Side-chain swaps in a minibinder against a phage head-tail adapter protein

The site on this phage head-tail adapter protein from Eubacteriales posed a problem of mixed chemistry. Its strands carried aliphatic and aromatic side chains, interspersed with charged and polar groups that continued into the neighbouring loops. A helical minibinder of 63 residues had to cover the greasy parts without stranding polar groups away from water. Every effect on binding described here, like every structure, was computed rather than measured.

Target sequence: MDDISIQILGNSPTNVTQKTINGGFQQFNTTIEIDNFSFEISKRIFIDLETLIDMDGYIEAENKVYKILHIKEFSDYMEVWLYELTRQPEVI

Starting binder: SQRRRLANLFRKYAKSEEDRHLAFEAFIDVVGKNGARSPEDLFKMLTDEVLEQFERRLKEILQ

A model of the two together, with the target as the first chain:
Amino acid sequence: MDDISIQILGNSPTNVTQKTINGGFQQFNTTIEIDNFSFEISKRIFIDLETLIDMDGYIEAENKVYKILHIKEFSDYMEVWLYELTRQPEVI
Amino acid sequence: SQRRRLANLFRKYAKSEEDRHLAFEAFIDVVGKNGARSPEDLFKMLTDEVLEQFERRLKEILQ
């Protein structure tokens, strides 16, 4: 598991970074199925508890923007599942 | 059932693989704004209102 810089963007994928944190960034394979369509979740992060992370939020890691899909809170850290955006917003 | 309505919206509006991924992103956004915190919540929160919001969003992004 790699520690990396993670940019919290708030509720828009084109926001400027609201906060930068460090955390584990891990390849992670699971799927969500709607009828016969499958949607692969390929990444998750492990970070200290962070109030800016929520389900209508976005983050950037390793030059890609992700939609937050799942938040698992433990006593002193959280695991967050990430869905890679199909069309990456342009950085200005 | 509401899960069938959800699937039908994907079939109606998302004609390509890329469009299906864009539709999924929109779905996550809509349910997240309505309080979903987990994959289980995604399917528990399929009220008529949520599905109407999702269809409006699909019309905006996929026409």

Each design was made from the best one so far, called the reference, and compared with it. Swaps always refer to the binder.

The first design carried S38D, in a binder loop where the serine only grazed the target's His70. The swap appeared to have no real effect on predicted binding. Asp38 rested more fully against His70, but the closer contact brought no evident benefit, and the starting binder remained the reference.

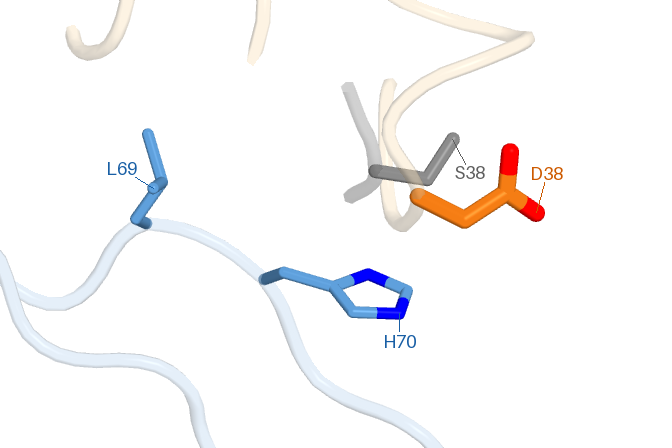
S38D near the target's Leu69 and His70, with the old side chain gray, the new one orange and target residues blue. Each close-up shows one of several predicted models, with close polar atoms joined by dashes; the text follows the consensus of the predictions, so the two can differ.

H21F+R37E altered two places. His21, on the binder's second helix, hydrogen-bonded to the target's Tyr83 and touched Thr86, while the binder's loop residue Arg37 made main-chain hydrogen bonds to the target's His70 and Ile71. Under the pair, predicted binding was worse, and both were discarded. No reliable bound arrangement emerged. Phenylalanine could not have kept the histidine's hydrogen bond, and the other swap reversed a charge, but their shares could not be separated.

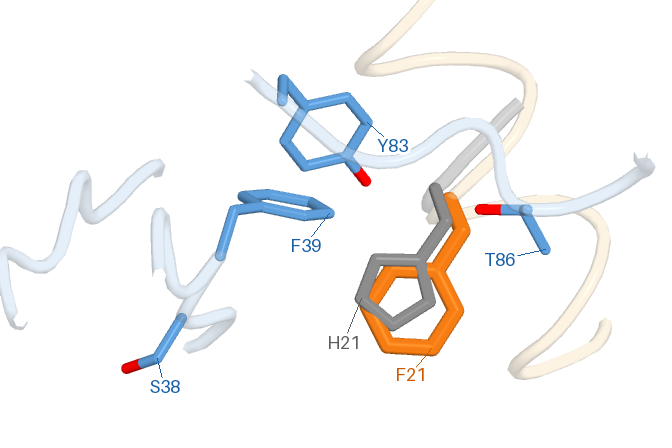
H21F with the target's Ser38, Phe39, Tyr83 and Thr86.

E25L replaced a second-helix glutamate that lay against the target's Tyr83 and Leu85 and hydrogen-bonded to Thr86. With E25L, the modelled binder held the target about as firmly, so the reference stood. Leucine gave up the hydrogen bonds, kept Tyr83 and Leu85, and reached the target's Lys67. Nonpolar contact may have made up for the lost polar bonds.

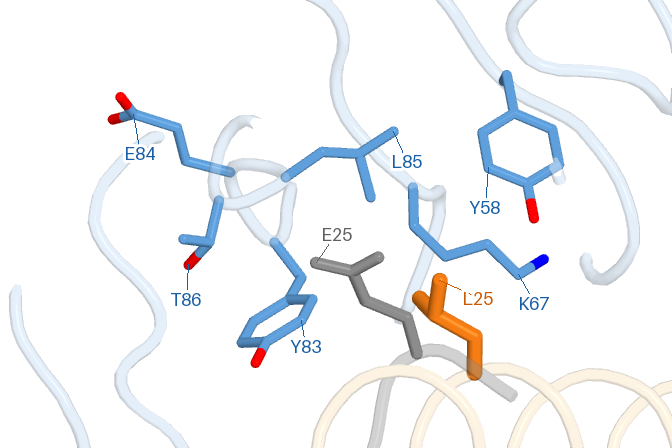
E25L among the target's Tyr58, Lys67, Tyr83, Glu84, Leu85 and Thr86.

F27V shrank a second-helix side chain that leaned on the target's Ile34. It appeared inconsequential for predicted binding and was not retained. Valine had no lasting contact with the target. The binder's Leu6, Phe10, Phe24 and Phe43 also covered Ile34 in the reference, which may have made this ring dispensable.

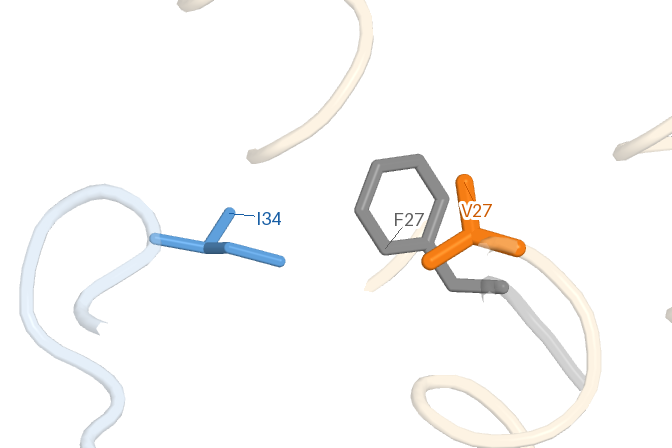
F27V beside the target's Ile34.

P39Y lay on the third helix, where proline touched the target's Ile32, His70 and Trp81. The variant was a keeper: it was predicted to bind better and became the reference. Tyrosine kept Ile32 and Trp81, and its main chain hydrogen-bonded to His70. Unlike proline, it had a backbone NH to donate, and its broad ring probably suited the nonpolar surface as well.

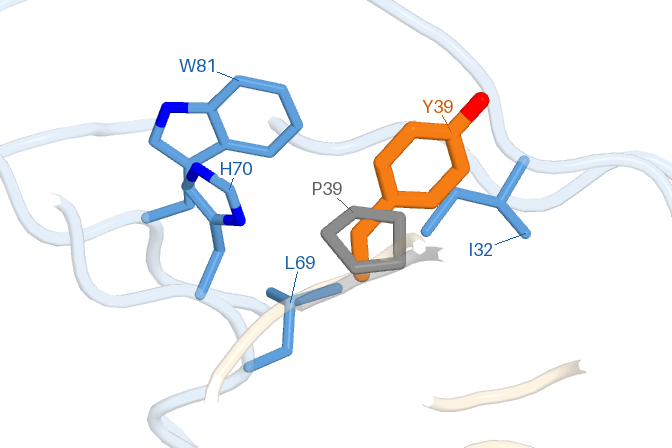
P39Y with the target's Ile32, Leu69, His70 and Trp81.

A36D changed a loop alanine that just brushed the target's Met55. In this model, it appeared to leave the binder worse at binding, and alanine stayed. Aspartate made the same faint contact. A carboxylate may have been unwelcome beside a methionine flanked by the target's Asp54 and Asp56, though the contacts showed no clear cause.

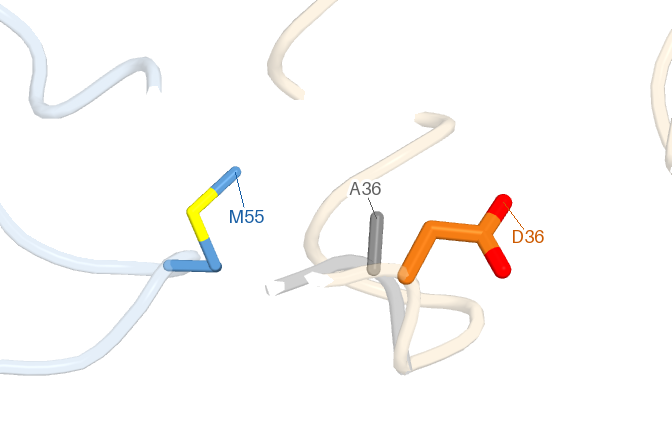
A36D next to the target's Met55.

L22Y enlarged a second-helix leucine that rested against the target's Arg87. It appeared to impair predicted binding and was set aside. Tyrosine still met Arg87, but the binder's Glu18, Asp29 and Lys33 lost their contacts with the target's Thr86, Lys67 and Asp56, respectively. Losses spread along the helix suggested that the ring had shifted its seating.

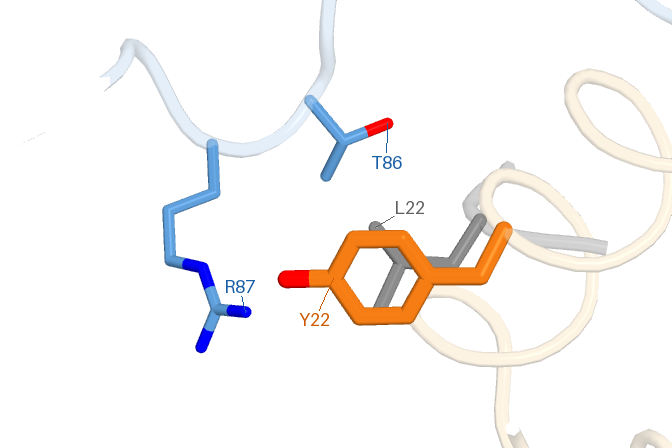
L22Y near the target's Thr86 and Arg87.

E25N returned to the glutamate that touched the target's Tyr83 and Leu85 and hydrogen-bonded to Thr86. Under E25N, computed binding was worse, so glutamate remained. Asparagine met the target's Lys67 and Tyr83 but lost both Leu85 and Thr86, and the binder's Glu18 and Leu22 slipped off the same target loop. It seemed to offer neither glutamate's polar reach nor leucine's compensating nonpolar surface.

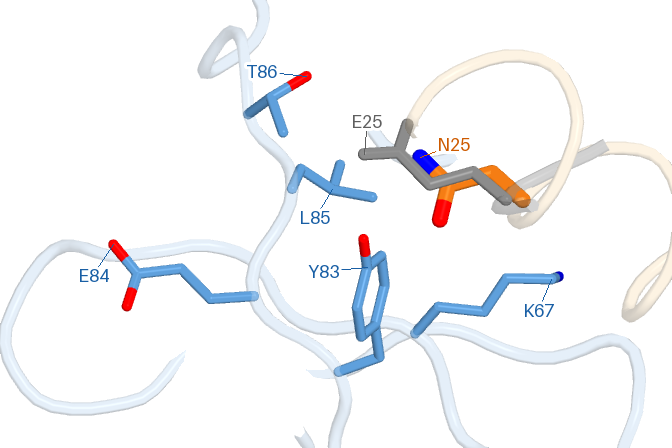
E25N among the target's Lys67, Tyr83, Glu84, Leu85 and Thr86.

K33F replaced a second-helix lysine that formed a salt bridge with the target's Asp56. With K33F, the binder was predicted to hold the target less firmly, and the swap was dropped. Phenylalanine found no steady partner. An ion pair had apparently been traded for a ring with nothing on the target to cover.

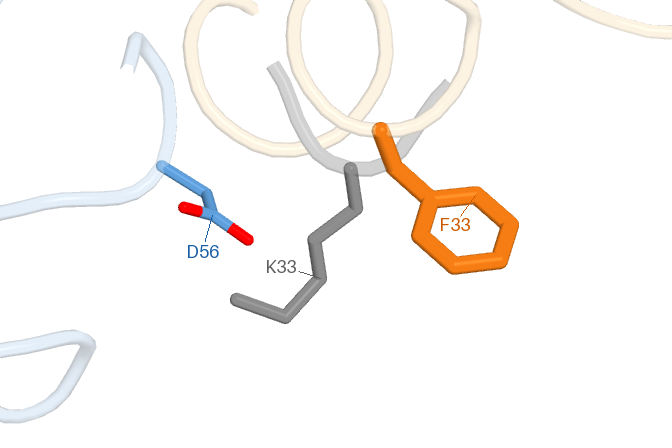
K33F and the target's Asp56.

R20E reversed the charge of a second-helix residue lying against the target's Phe37 and Phe39. It appeared beneficial to predicted binding and joined P39Y in the reference. Glutamate kept the Phe37 contact. Elsewhere, the binder's Arg11 gained a hydrogen bond to the target's Asn36, while the binder's Ile28 and Ala36 settled against the target's Tyr83 and Met55, respectively. The benefit may have been indirect, since the glutamate's own contacts did not explain it.

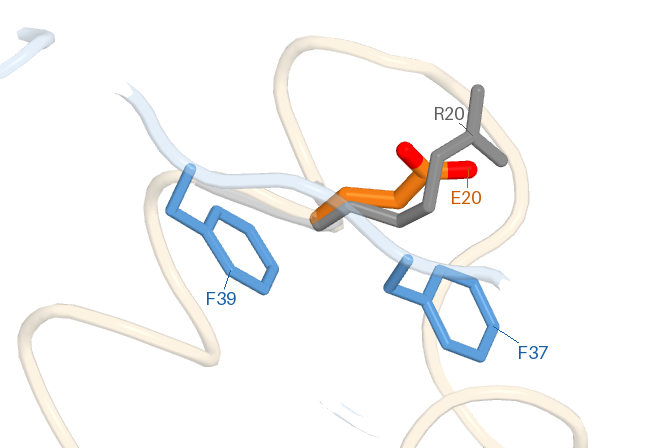
R20E beside the target's Phe37 and Phe39.

L62F sat on the fourth helix, where leucine had no regular contact with the target. The variant was a drop, with weaker predicted binding. Phenylalanine did not engage the target either. The binder's Glu20 gained contact with the target's Phe39 and the binder's Arg37 lost side contact with Ile71, but these distant changes gave no clear explanation.

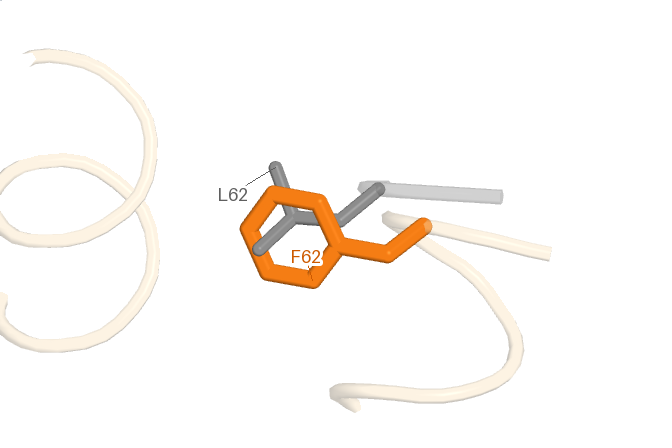
L62F, with no target residue close enough to be drawn.

H21E+K44E combined a swap at the histidine that bonded to the target's Tyr83 and touched Thr86 with one at a third-helix lysine lacking any steady target contact. In this model, the pair appeared to leave the binder better at binding, and both entered the reference. Glu21 hydrogen-bonded to the target's Tyr83 and Thr86 and to the main chain of Thr86 and Arg87. It also formed a salt bridge with Arg87, as the binder's Glu18 lost its own. The binder's Glu25 gained a hydrogen bond to the target's Tyr58, and Glu44 stayed clear of the target. A carboxylate plausibly suited this cluster of hydrogen-bond donors, although neither swap was tested alone.

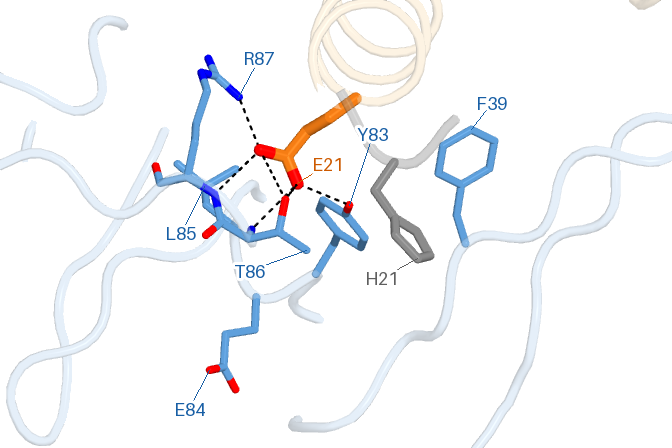
H21E with the target's Phe39, Tyr83, Glu84, Leu85, Thr86 and Arg87.

F24E replaced a second-helix ring seated among the target's Ile32, Phe39 and Tyr83. It appeared to impair predicted binding severely and was rejected. The binder could no longer be placed with confidence. The likely cost was twofold: a large nonpolar contact vanished, and a charge was put where it would be poorly solvated.

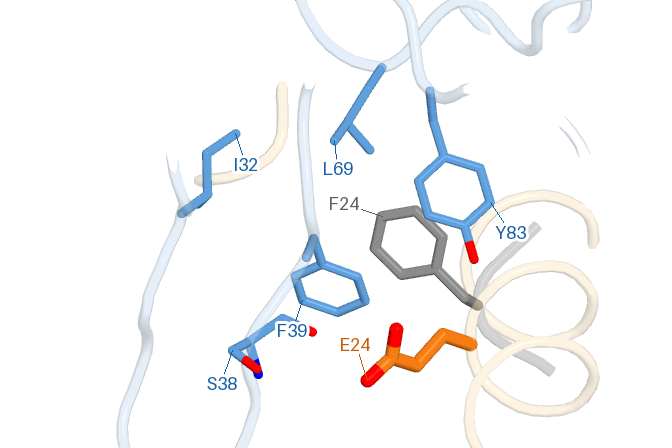
F24E among the target's Ile32, Ser38, Phe39, Leu69 and Tyr83.

Y39L revisited the binder's Tyr39, which by then touched the target's Ile32, His70 and Trp81, bonded to His70 through its main chain, and hydrogen-bonded to the backbone of Thr31. Under Y39L, predicted binding was far worse, and tyrosine stayed. Leucine kept the packing and the His70 bond, even adding the target's Leu69, but lost Thr31. A backbone NH was therefore not enough, and tyrosine's ring, its hydroxyl or both probably mattered.

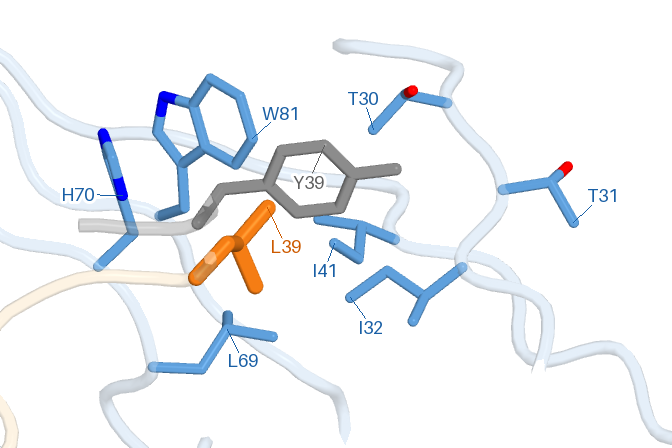
Y39L with the target's Thr30, Thr31, Ile32, Ile41, Leu69, His70 and Trp81.

F10W enlarged a first-helix ring nestled against the target's Ile34, Phe37 and Phe39. With F10W, the modelled binder held the target much less firmly, and the reference was unchanged. No trustworthy complex was obtained. Since tryptophan is also aromatic, its greater size or different shape was the likely difficulty.

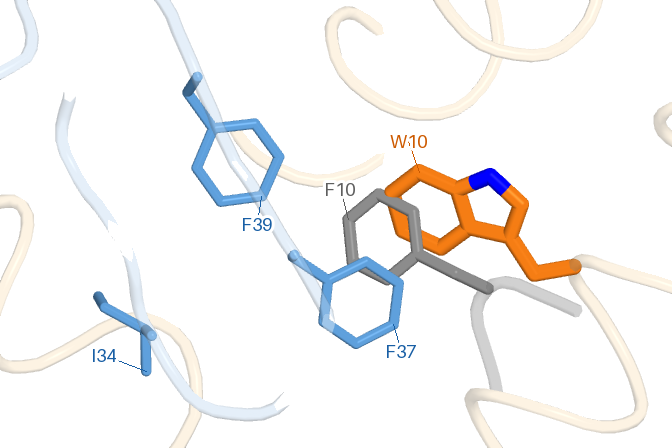
F10W against the target's Ile34, Phe37 and Phe39.

E25K reversed the charge of a glutamate that now hydrogen-bonded to the target's Tyr58, touched Lys67 and Leu85, and formed a salt bridge with Arg87. It appeared strongly detrimental to predicted binding and was discarded. The binder's placement became uncertain. Neutral leucine had been tolerated here in an earlier reference, so repulsion from Lys67 and Arg87 probably added to the loss of the acid.

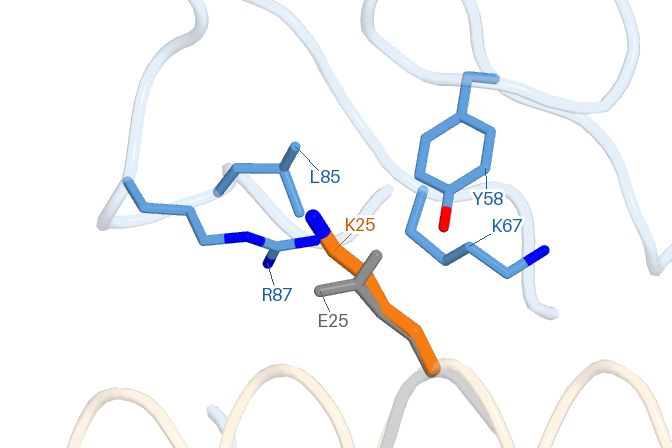
E25K laid onto the earlier design's pose, with the target's Tyr58, Lys67, Leu85 and Arg87.

L42F changed a third-helix leucine that only skimmed the target's Ile32, Met55 and Leu69. The variant was a drop, predicted to bind far worse. Phenylalanine pressed against Met55 and Leu69. The binder's Glu18 regained the target's Thr86 and Arg87, but the binder's Glu21 lost Tyr83 and its Arg3 lost a hydrogen bond to the target's Glu33 backbone. The added bulk may have levered the binder out of position.

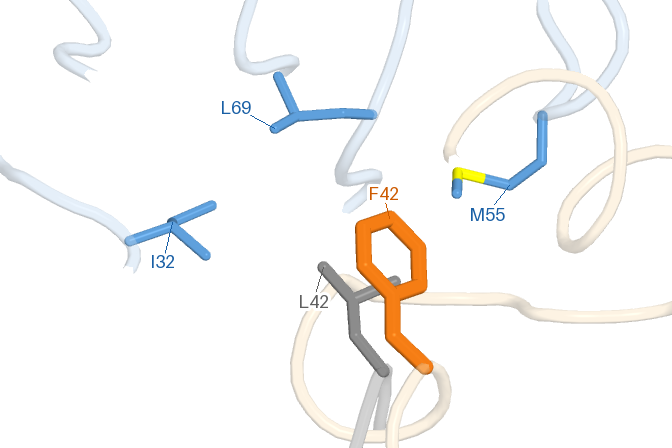
L42F near the target's Ile32, Met55 and Leu69.

I28Y replaced a second-helix isoleucine lying against the target's Lys67 and Leu69. In this model, it appeared to leave the binder much worse at binding, and isoleucine stayed. No dependable bound structure resulted, perhaps because the long, rigid ring did not fit between helix and strand.

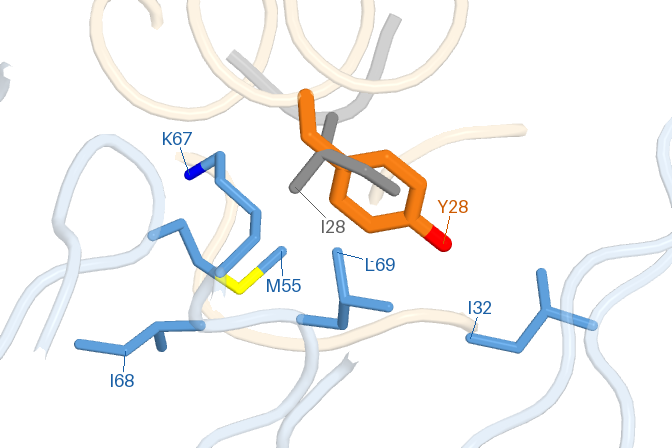
I28Y with the target's Ile32, Met55, Lys67, Ile68 and Leu69.

The best design overall carried R20E+H21E+P39Y+K44E. It was predicted to bind far better than the starting binder, and its interface was modelled with confidence.

Final binder: SQRRRLANLFRKYAKSEEDEELAFEAFIDVVGKNGARSYEDLFEMLTDEVLEQFERRLKEILQ

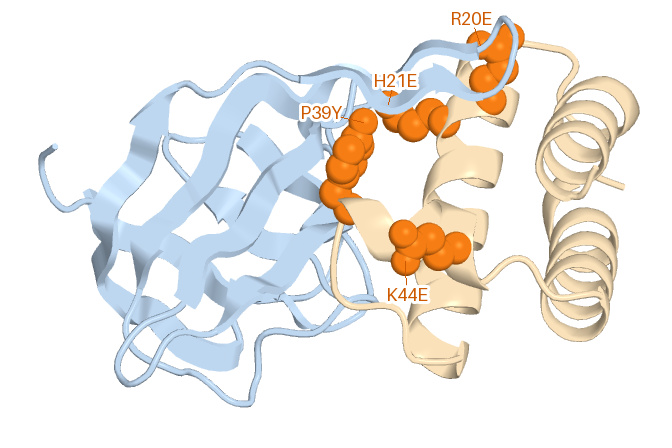
The whole final complex, with the target pale blue, the binder pale orange and side chains that differ from the start shown as orange spheres.

For this target, the predictions favored a closely fitted nonpolar centre. The binder's Phe10 and Phe24 together covered the target's Ile32, Ile34, Phe37, Phe39 and Tyr83, and the binder's Ile28 lay against Lys67 and Leu69. Binder position 39 did best with tyrosine, which met the target's Ile32, His70 and Trp81 and bonded to the Thr31 backbone.

Around that centre, the predictions favored acids at binder positions 21 and 25, facing the target's Tyr58, Tyr83, Thr86 and Arg87, although Glu21 was only tested alongside Glu44 and leucine had been tolerated at 25. They also preferred glutamate to arginine at 20 and lysine to phenylalanine at 33. In the final model, the binder's Arg37 paired with the target's Asp54 and Glu73, and its Arg11 with Asp35.

The predictions argued against larger rings at binder positions 10, 22, 28, 42 and 62, an acid at 24 or 36, asparagine or lysine at 25, and leucine at 39. Added bulk paid off only at 39, where it came with new hydrogen bonds.